# Side-chain swaps in a minibinder against IF-6

The target was translation initiation factor IF-6 from a Candidatus Aenigmatarchaeota archaeon: MFLRANFNGDPNIGLYGFATDSYIFLGRPTKMCSRIEEALNVKASYSTVLYTDFPGIFCAGNSQGIVVPMILREYEIDRLKEIFSNILVLDTDYSALGNLILLNDSGVVISSLLRKHKKEIQEFFNLPCEVSKIAGTVVVGSMAVATNKGCIAGPGIKNNEIKILEDTLNIELGIGTVSFGSRFAHSGIIANSSGCVVSDTSSGPELGRVSEALGFS

The starting design was an 88-residue minibinder: SMAENIVRIFIVYLHYRYGADYDDVAEFVRENDDPDVESVKEFLREHGEDYNEDDFDDDDNEFLQSMSDFLKGGVPPILHRLVFKIRR

Backbone model:
Amino acid sequence: MFLRANFNGDPNIGLYGFATDSYIFLGRPTKMCSRIEEALNVKASYSTVLYTDFPGIFCAGNSQGIVVPMILREYEIDRLKEIFSNILVLDTDYSALGNLILLNDSGVVISSLLRKHKKEIQEFFNLPCEVSKIAGTVVVGSMAVATNKGCIAGPGIKNNEIKILEDTLNIELGIGTVSFGSRFAHSGIIANSSGCVVSDTSSGPELGRVSEALGFS
Amino acid sequence: SMAENIVRIFIVYLHYRYGADYDDVAEFVRENDDPDVESVKEFLREHGEDYNEDDFDDDDNEFLQSMSDFLKGGVPPILHRLVFKIRR
Repeated sequence: MFLRANFNGDPNIGLYGFATDSYIFLGRPTKMCSRIEEALNVKASYSTVLYTDFPGIFCAGNSQGIVVPMILREYEIDRLKEIFSNILVLDTDYSALGNLILLNDSGVVISSLLRKHKKEIQEFFNLPCEVSKIAGTVVVGSMAVATNKGCIAGPGIKNNEIKILEDTLNIELGIGTVSFGSRFAHSGIIANSSGCVVSDTSSGPELGRVSEALGFS
Repeated sequence: SMAENIVRIFIVYLHYRYGADYDDVAEFVRENDDPDVESVKEFLREHGEDYNEDDFDDDDNEFLQSMSDFLKGGVPPILHRLVFKIRR
């Protein structure tokens, strides 16, 4: 299912969360909540992270579990443990984990900034885990969205980076922008294998490229 | 609101990156409706734990400039570039 949205006027929908084939995790409810659940065919759960509505910046997950930074508030971690059966609380120097981790149910790609956590993350998900950049940037989670059907990454991704992502995530990757030229694909996309929610500031050609890359057309 | 979330990012970042007490940072942000980068650095000299300007890289200065630009004129920061480096 394909849905165009903003969150209370904010086209940066991916700040507010992400989806898997088992759940949607958002910082807080929106008017679009039931339409988003219908489009993605999964239920949403809600929690703040570091006092913000931005799980998309700080958290990353797949159907098996979620990774969160240790600096979350204790009550937030307690709430997340009630929502998610598998949670990794990562003690790391770089806490914007949603911007730094790209994953699906087949594999995990992590930023070079998280290299020393590779084994810990690999063991938690029990999946292949590889280090990469995207277009020379360390924010691999911001630059791409992966599902179990496909992946879209921002322009400038290098051929060796494409190979790492496709092999690790077991998908074919497409290149595109959102929100009229943004290279940060995650800023405008919340998606899983059932559907895609895309920022409503995106052009028709951008929407077509997202649909093709994520395997809906 | 979006603005409230951005202010919370700045407060939390100053706390975890530079060691300033959360309540002191919240008060600084509330009482300074137009801080520039130098006023934030002056606050950190007084309130930061183990604060050392010599350890500031270009990314630190860009973040502080982004904070100043938002608080002065509402220019949204690019949160998708944030790595959220903390002090240890």

The binder's first helix lay against target residues L50 to F54. Its C-terminal loop ran past the target's F184, L15 and F58, then paired backbone to backbone with D93, S95 and A96. All structures and binding changes here came from computational prediction, and none was measured.

Each mutant was compared with the working design, the best so far. Swaps always refer to binder residues.

## N5→Q, F56→E, H80→V

Binder N5 hydrogen-bonded to target D53, F56 had no lasting target contact, and H80 nestled among target L15, S142, F184 and S187. Together, these swaps severely compromised predicted affinity.

Q5 preserved the hydrogen bonds, while V80 kept its backbone bond to S142 but packed only against F184. Branched valine may have fitted poorly, or E56 may have disturbed the binder's fold.

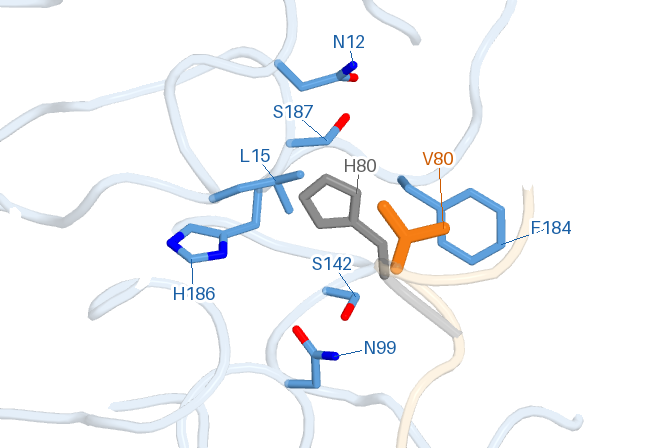
H80→V near target L15, S142 and F184, with the old side chain gray, the new one orange and target residues blue. These views use one predicted model apiece and draw its polar contacts as dashes; the text goes by what most predictions agree on, which may be fewer bonds.

## R8→Q, V12→N, Y16→F

In the first helix, R8 and Y16 hydrogen-bonded to the backbone at target Y51 and I71, respectively, while V12 grazed L50 and Y51. Once swapped, the design became a tighter binder in the prediction.

Q8 rested against target Y51 and T52, and F16 against L50 and I71. N12 gained a hydrogen bond to the L50 backbone, a plausible benefit of replacing hydrocarbon with an amide. All three swaps entered the working design.

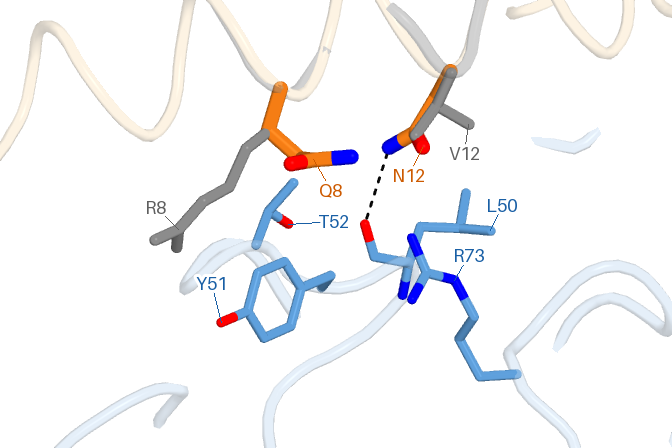
R8→Q and V12→N beside target L50, Y51 and T52.

## N5→K, N12→F, H80→Q

Binder N5, N12 and H80 hydrogen-bonded to target D53, L50 and S142, respectively. The mutant showed poorer predicted binding.

K5 formed a salt bridge with D53, and Q80 kept the backbone bond. F12 touched L50 and Y51 but could not replace asparagine's hydrogen bond, one possible cost.

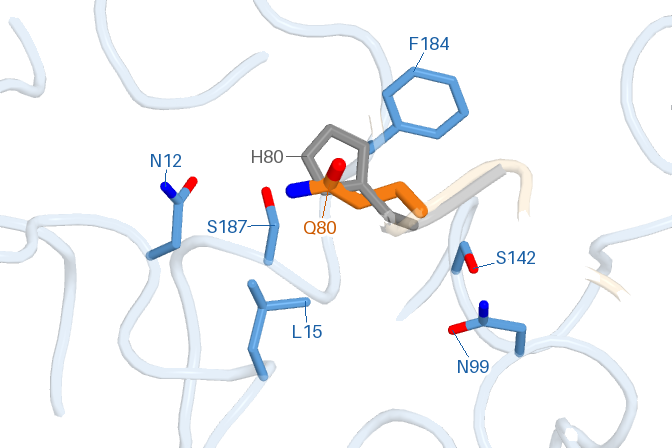
H80→Q near target L15, S142, F184 and S187.

## I9→H, N12→F, R81→Y

Binder I9 sat against target T52, F54 and F58, N12 bonded to L50, and R81 leaned on F184. Carrying these swaps, the binder was greatly impaired in predicted binding.

The model could not place it reliably, so new contacts were unknown. Polar histidine probably suited the two target phenylalanines less well than isoleucine had.

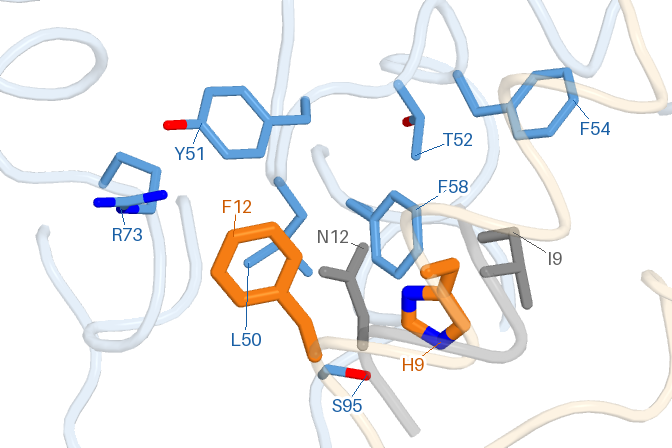
I9→H and N12→F near target L50, T52, F54 and F58.

## N5→Q, Q8→D, I86→Y

Binder N5 bonded to target D53, Q8 touched Y51 and T52, and I86 lay against I71 and D93. This combination was likely a setback for binding.

Q5 lost the bond to D53's side chain, and D8 made no lasting contact. Y86 reached target L50 and S95, but binder F16 lost I71 and V83 lost its backbone bond to S95. The bulky ring may have crowded its neighbors.

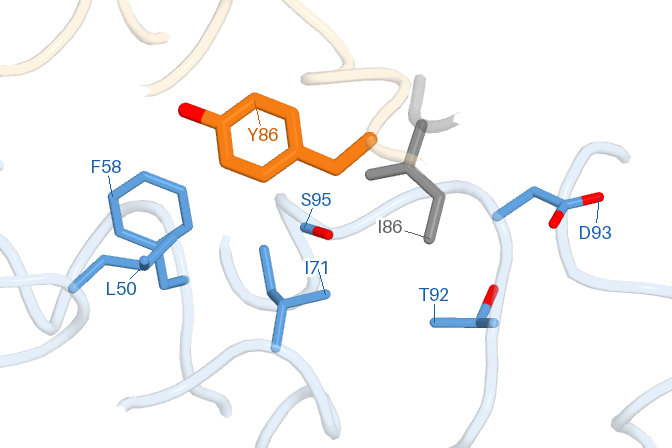
I86→Y among target L50, I71, D93 and S95.

## Q8→R, F16→Y, H80→G

Binder Q8 touched target Y51 and T52, F16 touched L50 and I71, and H80 touched F184 and S187. With the swaps introduced, computed affinity was roughly conserved.

R8 and Y16 regained their original hydrogen bonds. G80 retained the backbone bond to target S142, suggesting that the histidine ring was dispensable.

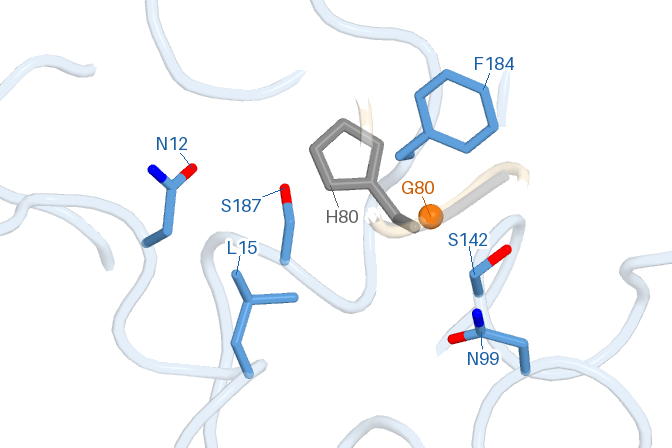
H80→G near target S142, F184 and S187.

## F16→Y, H80→G, R81→E

Binder F16 contacted target L50 and I71, while H80 and R81 both leaned on F184. After these swaps, the binder was predicted to be neither tighter nor weaker.

Y16 hydrogen-bonded to target I71 and R73, and G80 again held S142. E81 still touched F184, so packing there apparently did not require a positive charge.

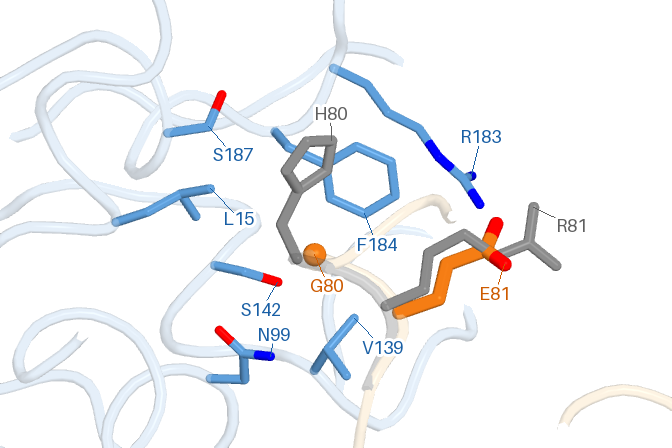
H80→G and R81→E near target S142, R183 and F184.

## L79→I, V83→A, K85→I

Binder L79 nestled against target L15, F54 and I57, V83 against Y94, L100 and L113, and K85 against Y94. This mutant showed far poorer modelled binding.

I85 kept its contact, but I79 lost F54 and A83 lost Y94 and L113. The swapped residues' backbone bonds survived, which pointed to thinner hydrophobic packing as the cause.

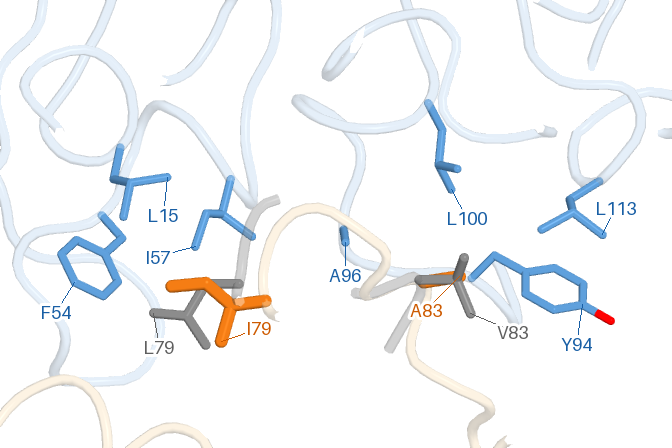
V83→A and L79→I with target L15, F54, I57, Y94, L100 and L113.

## M2→F, F16→L, V83→K

Binder M2 touched target D10, F16 touched L50 and I71, and V83 touched Y94, L100 and L113. Relative to the working design, predicted binding was essentially unchanged.

F2 added target F54, while L16 kept only I71. K83 lay along Y94, L113 and V138, its long hydrocarbon stem perhaps substituting for valine in a way alanine could not.

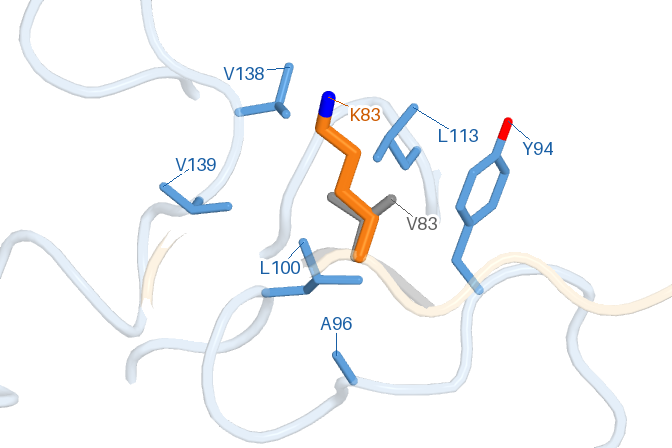
V83→K beside target Y94, L113 and V138.

## F16→W, L79→A, R81→K

Binder F16 met target L50 and I71, L79 met L15, F54 and I57, and R81 met F184. The model rated these swaps a setback.

W16 kept I71 and K81 kept F184, but A79 reached only L15. Both replacements for L79 had now lost target F54, suggesting that leucine's reach mattered.

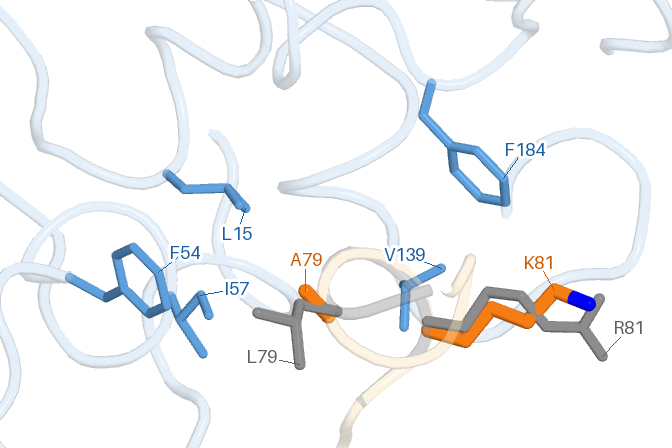
L79→A and R81→K with target L15, F54, I57 and F184.

## H80→L, F84→K, R88→Q

Binder H80 bonded to target S142, F84 packed among F58, I71, S95 and A96, and R88 formed salt bridges with D91 and D93. Introducing the swaps badly compromised predicted affinity.

No dependable binding arrangement emerged. Lysine would have brought charge into a largely hydrophobic pocket, and neutral glutamine could not form salt bridges.

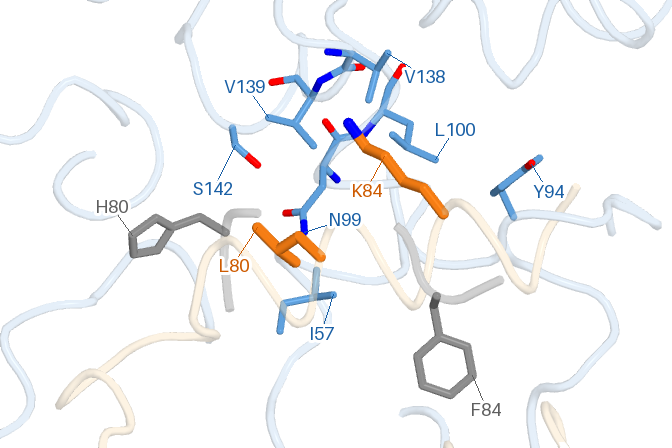
F84→K and H80→L laid onto the earlier design's pose, near target I57, N99 and S142.

## H80→R, F84→N, R88→Q

The same binder residues were swapped: H80 beside target S142, F84 beside F58, and R88 beside D91 and D93. The design became a much weaker binder in the model.

Its placement was again uncertain. Small, polar asparagine probably replaced the aromatic ring poorly, though the other swaps could have contributed.

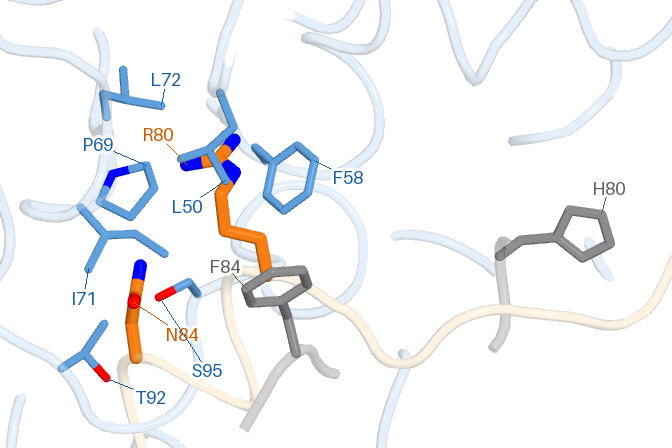
H80→R and F84→N laid onto the earlier design's pose, with target F58, I71 and S95.

## F16→M, F84→H, I86→Y

Binder F16, F84 and I86 all converged on target I71. The mutant showed much poorer predicted binding and could not be positioned with confidence.

Here R88 and H80 were intact, which strengthened the inference that position 84 needed a hydrophobic side chain. Y86 remained another suspect.

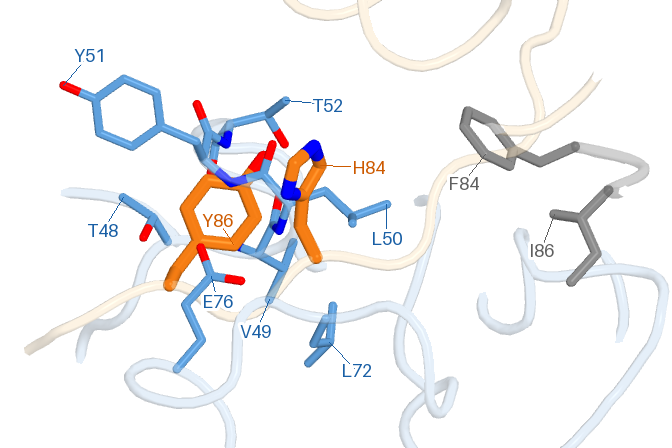
I86→Y and F84→H laid onto the earlier design's pose, near target L50, Y51 and T52.

## R81→K, K85→Q, I86→V

Binder R81 touched target F184, K85 touched Y94, and I86 touched I71 and D93. Carrying these swaps, the binder was about unchanged in computed binding.

All three replacements kept those contacts. Valine, β-branched like isoleucine, presumably suited the extended backbone paired with D93.

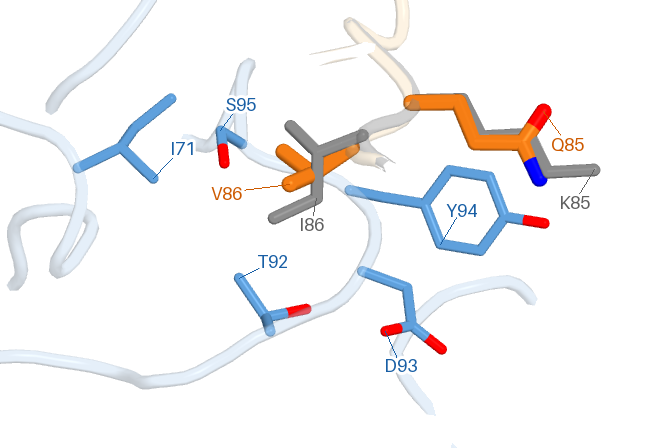
I86→V and K85→Q beside target I71, D93 and Y94.

## F16→W, L82→Q, I86→V

Binder F16 and I86 shared target I71, while L82 contributed only a backbone hydrogen bond to N99. This combination was likely an improvement in binding, and it became the working design.

W16 and V86 still touched I71, and Q82 kept the backbone bond. Elsewhere, binder I6 gained target F54 and H80 gained G14 and I57, while F84 lost I71. These shifts gave no clear explanation. Only Q82 was untried, but it was never tested alone.

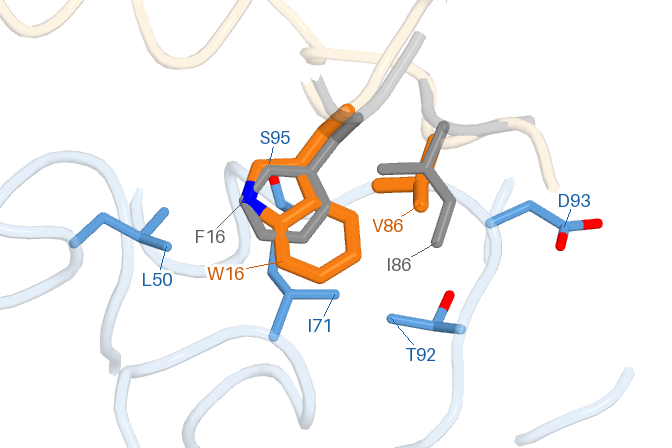
I86→V and F16→W near target L50, I71 and D93.

## The resulting design

The best design overall carried R8→Q, V12→N, Y16→W, L82→Q and I86→V. It had a confidently modelled interface and better predicted binding than the start: SMAENIVQIFINYLHWRYGADYDDVAEFVRENDDPDVESVKEFLREHGEDYNEDDFDDDDNEFLQSMSDFLKGGVPPILHRQVFKVRR

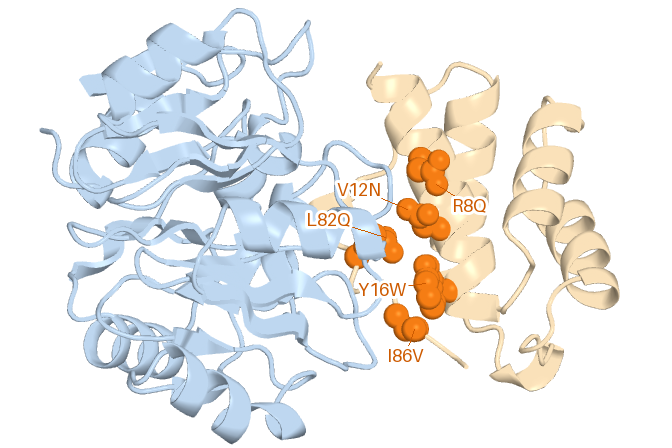
The final complex, with the target pale blue, the binder pale orange and the changed side chains as orange spheres.

## What this target wants

The predictions favored a binder loop whose backbone bonded to target S142, N99, A96, S95 and D93, supported by hydrophobic side chains. These were leucine at binder position 79, phenylalanine at 84, valine or isoleucine at 86, and valine or a long lysine at 83. On the helix, they favored I9 against target F54 and F58, with asparagines at 5 and 12 bonding to D53 and L50. R88 supplied a salt bridge to target D91.

Binder positions 16 and 81 accepted varied side chains, and 80 tolerated glycine. Because swaps always came in groups, the warnings remain inferences: the predictions disfavored polar residues at 9 or 84, alanine at 79 or 83, isoleucine at 79, and aromatic bulk at 12 or 86.